The target was the DNA primase/polymerase bifunctional N-terminal domain-containing protein from Streptomyces.

Target sequence: MTMTSAIHRPEWVPAAGHRLCLTGVHFDAVRIGGLHGELVADHLIEATDEDAGPIVCEAGRGRWVYFLLPPGAARRYDWPPGVQRLPGQGGRTVAYVGVPALEGNTWPLRWYSAPTPTAPHVDARALHGAVARPRAGGPLT

Starting minibinder: HLPGVKVSNPLVIVDLDVSLEELRRILAYIRKNIEEAKRFVEENPDAPESIRNFKRTWEEELFKVYLDVIKRWIEYKKRQQ

Here is the predicted structure of the unmutated complex.
Amino acid sequence: MTMTSAIHRPEWVPAAGHRLCLTGVHFDAVRIGGLHGELVADHLIEATDEDAGPIVCEAGRGRWVYFLLPPGAARRYDWPPGVQRLPGQGGRTVAYVGVPALEGNTWPLRWYSAPTPTAPHVDARALHGAVARPRAGGPLT
Amino acid sequence: HLPGVKVSNPLVIVDLDVSLEELRRILAYIRKNIEEAKRFVEENPDAPESIRNFKRTWEEELFKVYLDVIKRWIEYKKRQQ
């Protein structure tokens, strides 16, 4: 078990360092900044019993949290202010999102939650449900 | 607002209408930042290792990843001419 279990790595995750991955191919992406993004990520991790799927965060400035959804899934929802679909609406841009390796020095990126065979992507409906509520009414969560 | 490329960590957003001139300007900016990061490490051997590693990893190595995307877009736009 231990000899090969650490090698589960989706093809779009680099073996070392970082890779800029075009959205819409292996995943769609939504990002949320700062404490709000961390709270949403923590919620999804708890709700899935530590199997939330791929969530990347930036440790340095900005503190953005990137949720990697199934390809096409981010377009199925309207996202509230502060929750950014990548690329944005309108169809005039493309977006590349940085994806860190699973091991080694990947600063300033790290996996807040890693992809697994059972959760190769974050559940888009669950993410949308977590962010669709007004934040002002629920400071503890 | 001109079509362009927005680079922020770890995100690159490219307008489909971005011009070759804008891409070349961004390329030059990225190369300048890579050079400046290398110079910082060379000129500050007594700086804390955490700061020197930040310059290597964040400034030099990560900007090289951005460089690859920009170069691909430059080639793409050249073919459209």

All structures and effects on binding described here were computed, not measured.

The first step made two binder mutations, Leu16→Gln and Leu62→Asn. Leu16, in a loop, lay against target Arg92 and shared a backbone hydrogen bond with it; helical Leu62 touched target His18. Predicted binding hardly changed, so the starting design remained the reference. Gln16 kept the bond and added contacts with target Arg92 and Val94, while Asn62 only grazed His18. Gain and loss may have cancelled.

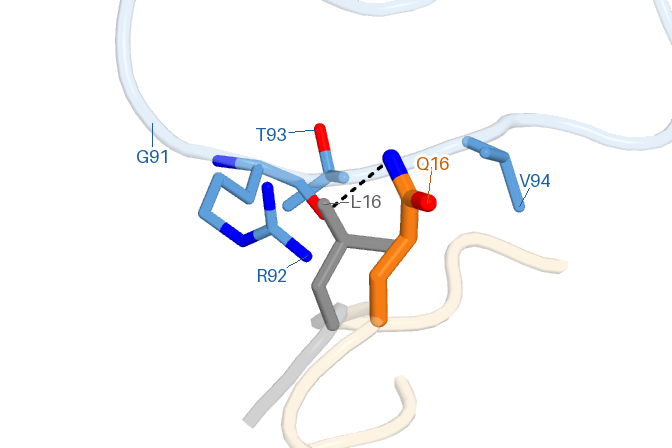
Leu16→Gln near target Arg92 and Val94, with the old side chain gray, the new one orange and target residues blue. These views use one predicted model apiece and draw its polar contacts as dashes; the text goes by what most predictions agree on, which may be fewer bonds.

Next came Val14→Gly and Asp15→Leu in the binder's second strand. Val14 bonded backbone to backbone with target Val94, and Asp15 only brushed target Arg92 and Thr93. The modelled interface deteriorated sharply. No reliable bound arrangement emerged; flexible glycine may have loosened the strand, or leucine may have suited a polar site poorly.

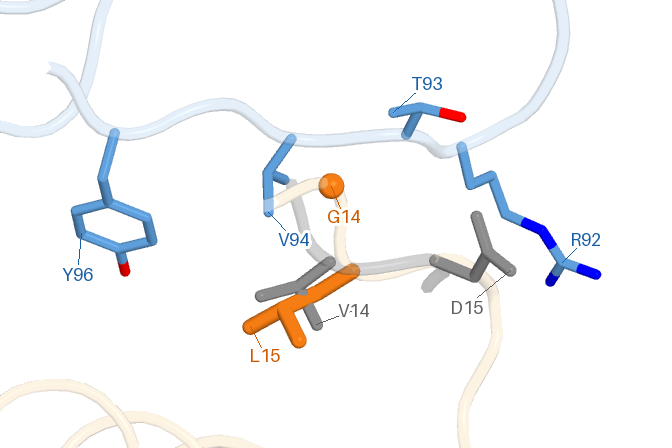
Val14→Gly and Asp15→Leu beside target Arg92, Thr93 and Val94.

The third step paired Asp15→Leu, at the edge of the interface, with Leu62→Tyr, facing target His18. By the model, this variant was far less likely to bind, and its position was uncertain. The recurrence cast suspicion on Leu15 without isolating it.

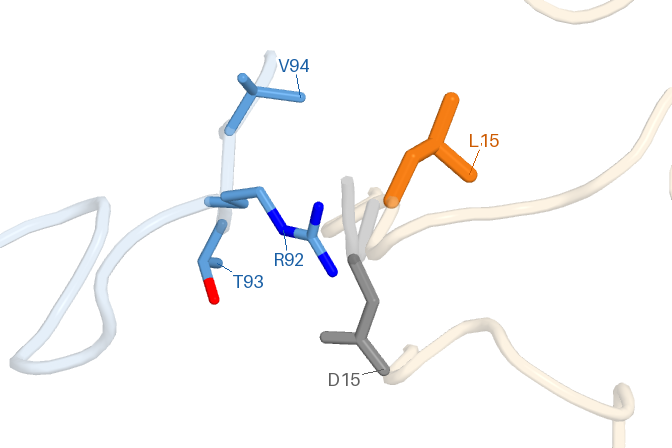
Asp15→Leu near target Arg92 and Thr93.

Val12→Tyr and Ile13→Trp enlarged two strand residues. Val12 touched target Leu20 and Tyr96 and bonded to the latter's backbone; Ile13 touched target Thr93. The pair was computed to be strongly unfavorable. The binder could not be placed with confidence, perhaps because the rings obstructed strand pairing.

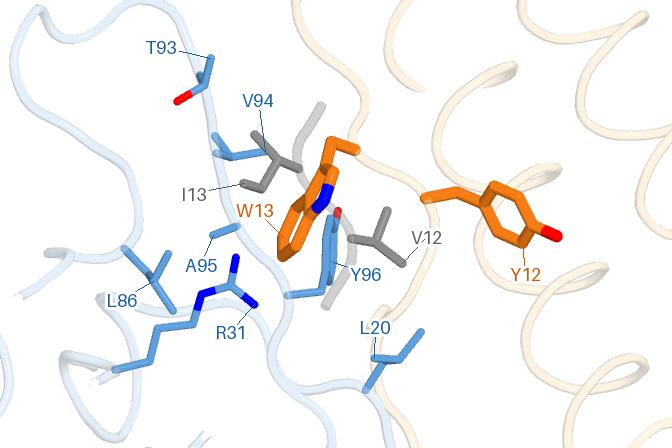
Val12→Tyr and Ile13→Trp laid onto the reference pose, near target Leu20, Thr93 and Tyr96.

Val12→Leu changed the same valine, together with Trp73→Phe in the second helix, where tryptophan touched target Val94 and hydrogen-bonded to target Tyr96. These mutations were predicted to destabilize the complex. Leu12 lost contact with target Leu20, and Phe73 touched Val94 and Tyr96 but could not donate the hydrogen bond. Either loss could have mattered.

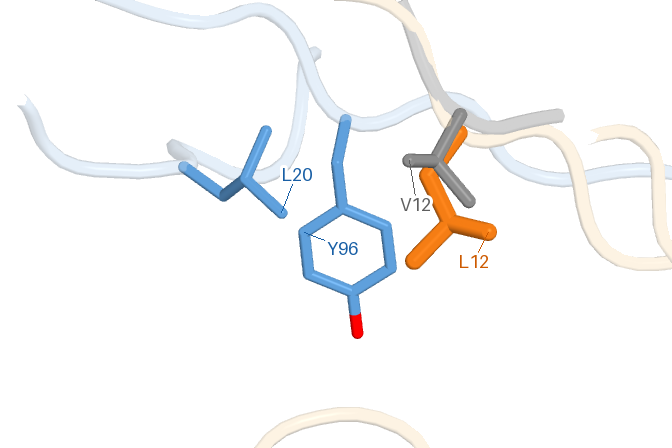
Val12→Leu beside target Leu20 and Tyr96.

Asn9→Asp and Leu16→Glu put acids in the binder's loops. Asn9 had skimmed target Glu58, Tyr66 and Pro108, while Leu16 rested on target Arg92. The computed effect was about neutral. Asp9 made a backbone hydrogen bond with target Tyr66 and Glu16 reached target Val94, but repulsion between Asp9 and target Glu58 may have offset these additions.

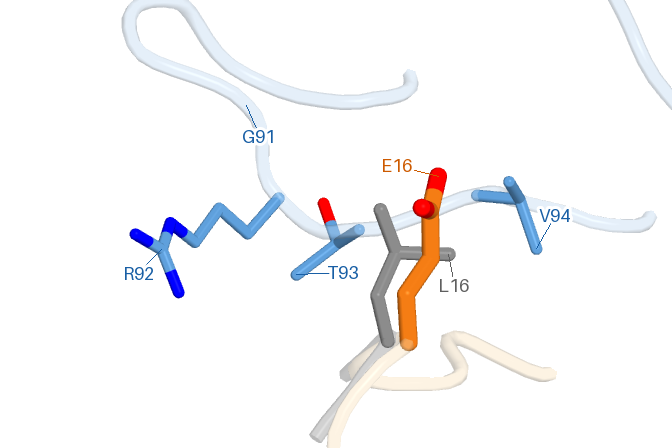
Leu16→Glu near target Arg92 and Val94.

The seventh step, Val69→Glu, replaced a helix residue lying against target Leu20 and Tyr96. The modelled interface deteriorated. Glutamate hydrogen-bonded to Tyr96 but left Leu20, and the bond probably did not repay the cost of putting a charge on a hydrophobic patch.

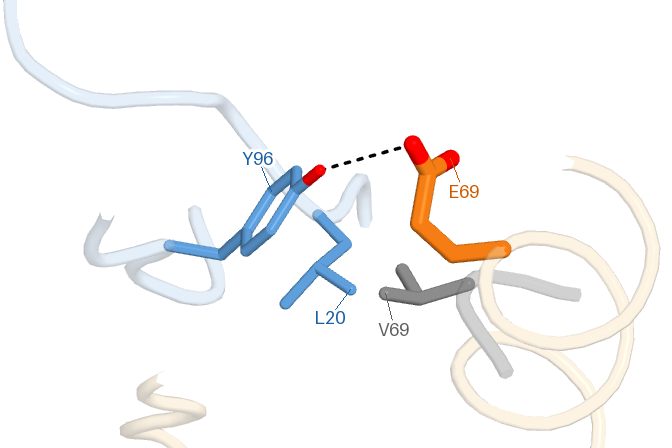
Val69→Glu beside target Leu20 and Tyr96.

Ile13→Met and Val14→Trp altered the strand where it touched target Thr93 and paired with target Val94. Binding became much less likely, by the model. There was no dependable structure to interpret, though tryptophan may have been too bulky here.

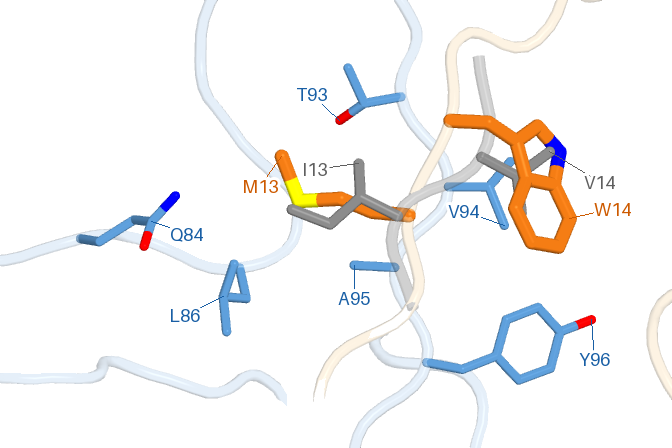
Ile13→Met and Val14→Trp near target Thr93, Val94 and Tyr96.

Leu11→Ala shortened a strand residue touching target Leu86, while Asp15→Ile replaced the aspartate near target Arg92. A large destabilization was predicted, with no trustworthy placement of the binder. Lost packing at position 11 or another hydrophobic residue at 15 could have been responsible.

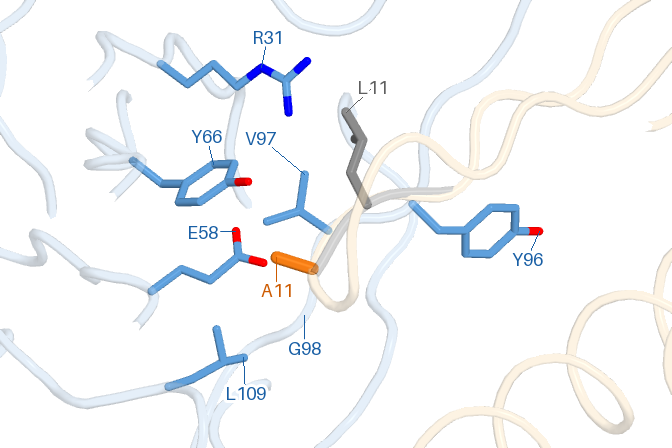
Leu11→Ala near target Arg31, Tyr66 and Val97.

Leu11→Glu alone then changed the same neighbor of target Leu86. The modelled interface was about as good as before. Glu11 still touched Leu86, and it formed a salt bridge with target Arg31 and a hydrogen bond with target Tyr66. These partners probably compensated for the water it shed.

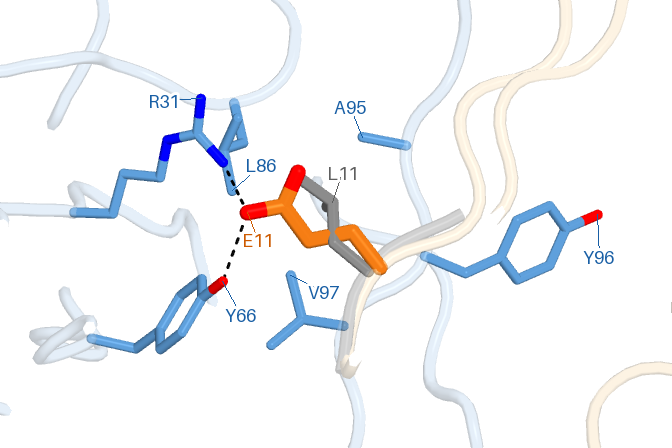
Leu11→Glu among target Arg31, Tyr66 and Leu86.

Ser8→Gln lengthened a residue in the binder's first strand that had no persistent target contact. Predicted binding stayed level. Gln8 hydrogen-bonded to target Arg31, perhaps merely replacing a bond to water.

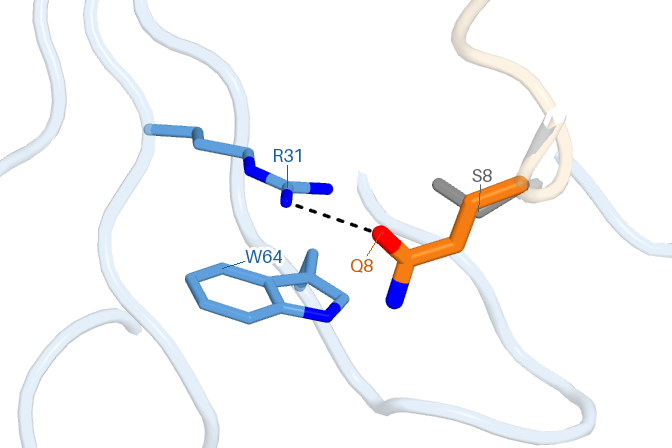
Ser8→Gln near target Arg31 and Trp64.

The twelfth step combined Phe54→Lys and Val65→Trp, at helix positions touching target Trp107 and Leu20, respectively. The pair was computed to make little difference. Lys54 let go of Trp107, while Trp65 spanned target His18 and Leu20, possibly an even trade.

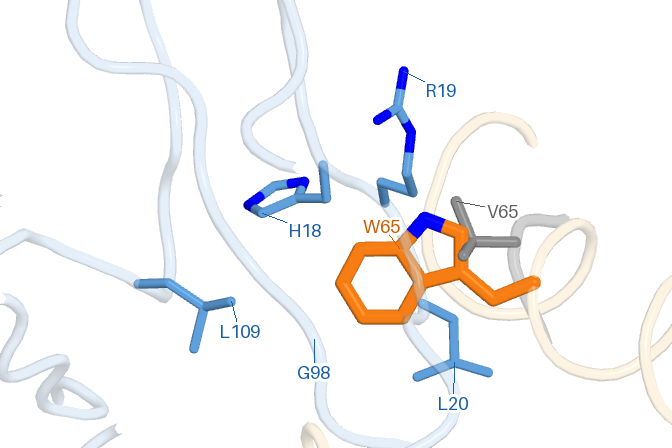
Val65→Trp beside target His18 and Leu20.

Pro10→Gly removed a loop side chain nestled against target Tyr66, Gly98 and Leu109. The modelled interface improved, and this variant replaced the starting design as the reference. Gly10 kept only the backbone hydrogen bond with Gly98, so the contacts did not explain the gain. Glycine may have allowed a less strained backbone.

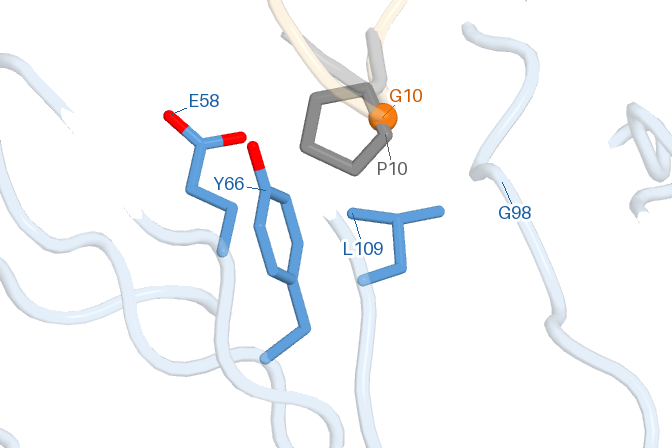
Pro10→Gly near target Tyr66, Gly98 and Leu109.

On that background came Leu2→Val and Asn9→Pro. Leu2 had no lasting target contact, and Asn9 now touched target Glu58 and Pro108. The combination was computed to be favorable, and both mutations were kept. Val2 stayed out of the interface, Pro9 retained both neighbors, and the Gly10 backbone gained a hydrogen bond to Glu58. Proline may have steadied the loop, although it was not tested alone.

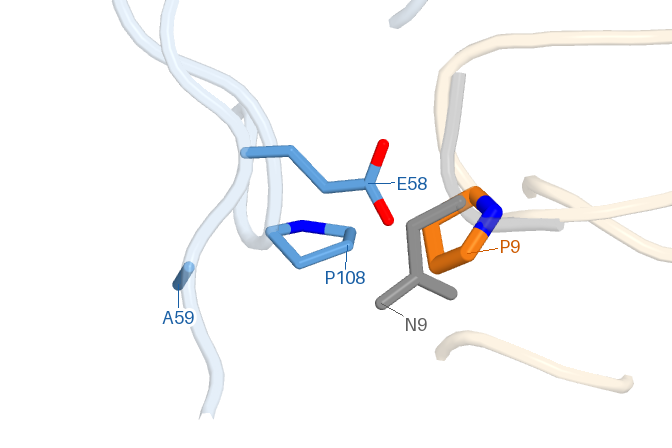
Asn9→Pro beside target Glu58 and Pro108.

Phe54→Ile and Glu61→Leu followed in the helix. Phe54 lay on target Trp107, and Glu61 touched and hydrogen-bonded to target His18. Together they were predicted to stabilize the complex greatly, giving a new reference. Ile54 stayed on Trp107, while Leu61 covered target His18, Arg19 and Leu20. Contacts shifted elsewhere too: binder Ser8 bonded to target Glu58, and binder Ile13 moved from target Thr93 to Ala95. Broader nonpolar packing was a plausible cause, but the credit belonged to the pair.

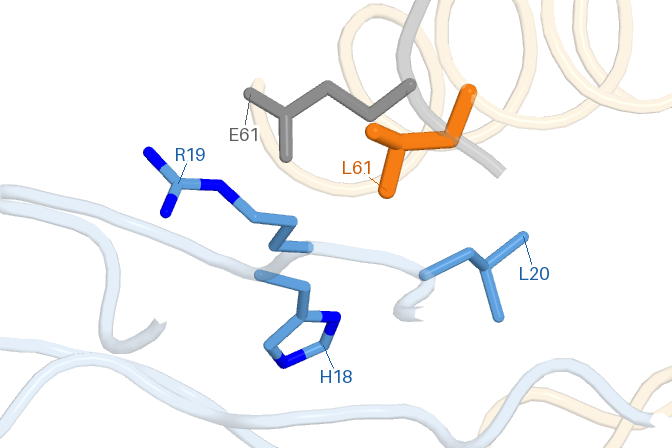
Glu61→Leu near target His18, Arg19 and Leu20, with the old binder laid onto the new pose.

Gly10→Tyr was then combined with the reversion Leu61→Glu. Gly10 used its backbone to bond with target Glu58 and Gly98, and Leu61 lay across target His18 to Leu20. The modelled interface deteriorated severely, and the reference stood. Tyr10 reached target His18, Glu58, Pro108 and Leu109 but lost the Glu58 bond, and binder Pro9 left Pro108. Glu61 touched Arg19 and Leu20 and bonded to the latter's backbone. Crowding of the loop, the restored charge, or both may have outweighed the new contacts.

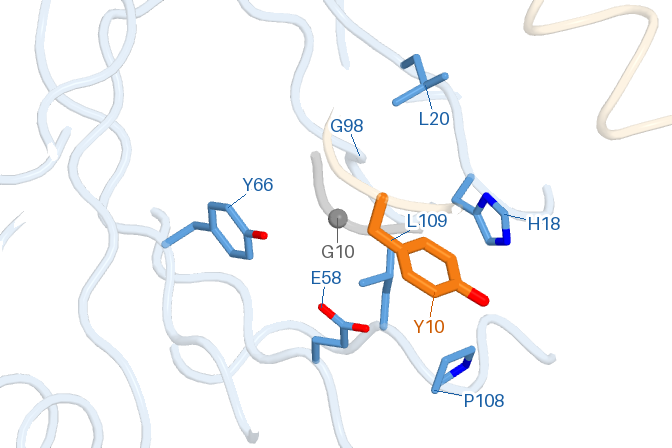
Gly10→Tyr among target His18, Glu58, Pro108 and Leu109.

The best design carried Leu2→Val, Asn9→Pro, Pro10→Gly, Phe54→Ile and Glu61→Leu. Its interface was confidently predicted, and by the model it was far more likely to bind than the start.

Final sequence: HVPGVKVSPGLVIVDLDVSLEELRRILAYIRKNIEEAKRFVEENPDAPESIRNIKRTWEELLFKVYLDVIKRWIEYKKRQQ

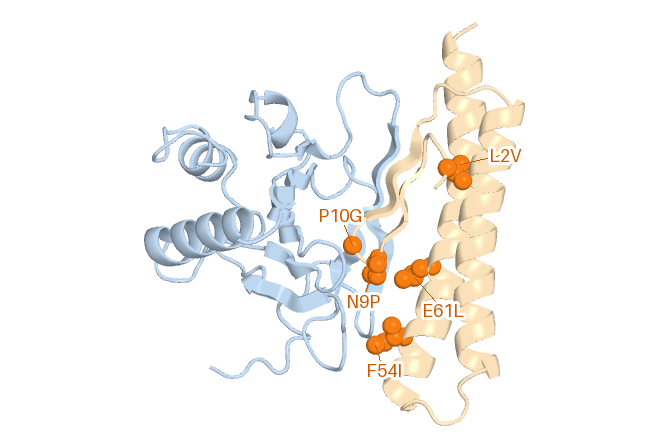
The final complex, with the target pale blue, the binder pale orange and the mutated side chains as orange spheres.

Against this target, the predictions favored a binder whose backbone at positions 10, 12, 14 and 16 paired with target Gly98, Tyr96, Val94 and Arg92, with binder Asp17 forming a salt bridge to Arg92. They preferred glycine at 10, probably proline before it, and the compact, branched Val12, Ile13 and Val14. Along the binder's helix they favored aliphatic side chains: Ile54 on target Trp107, and Leu61, Val65 and Val69 over the target patch of His18, Leu20 and Tyr96. Binder positions 8, 11 and 16 tolerated long polar residues without a clear gain.

The predictions argued against glutamate at binder position 69. On the weaker evidence of paired mutations, they also discouraged large rings at 10 and 12 to 14, glycine at 14, hydrophobic replacements for Asp15, glutamate at 61, and Leu12 together with Phe73.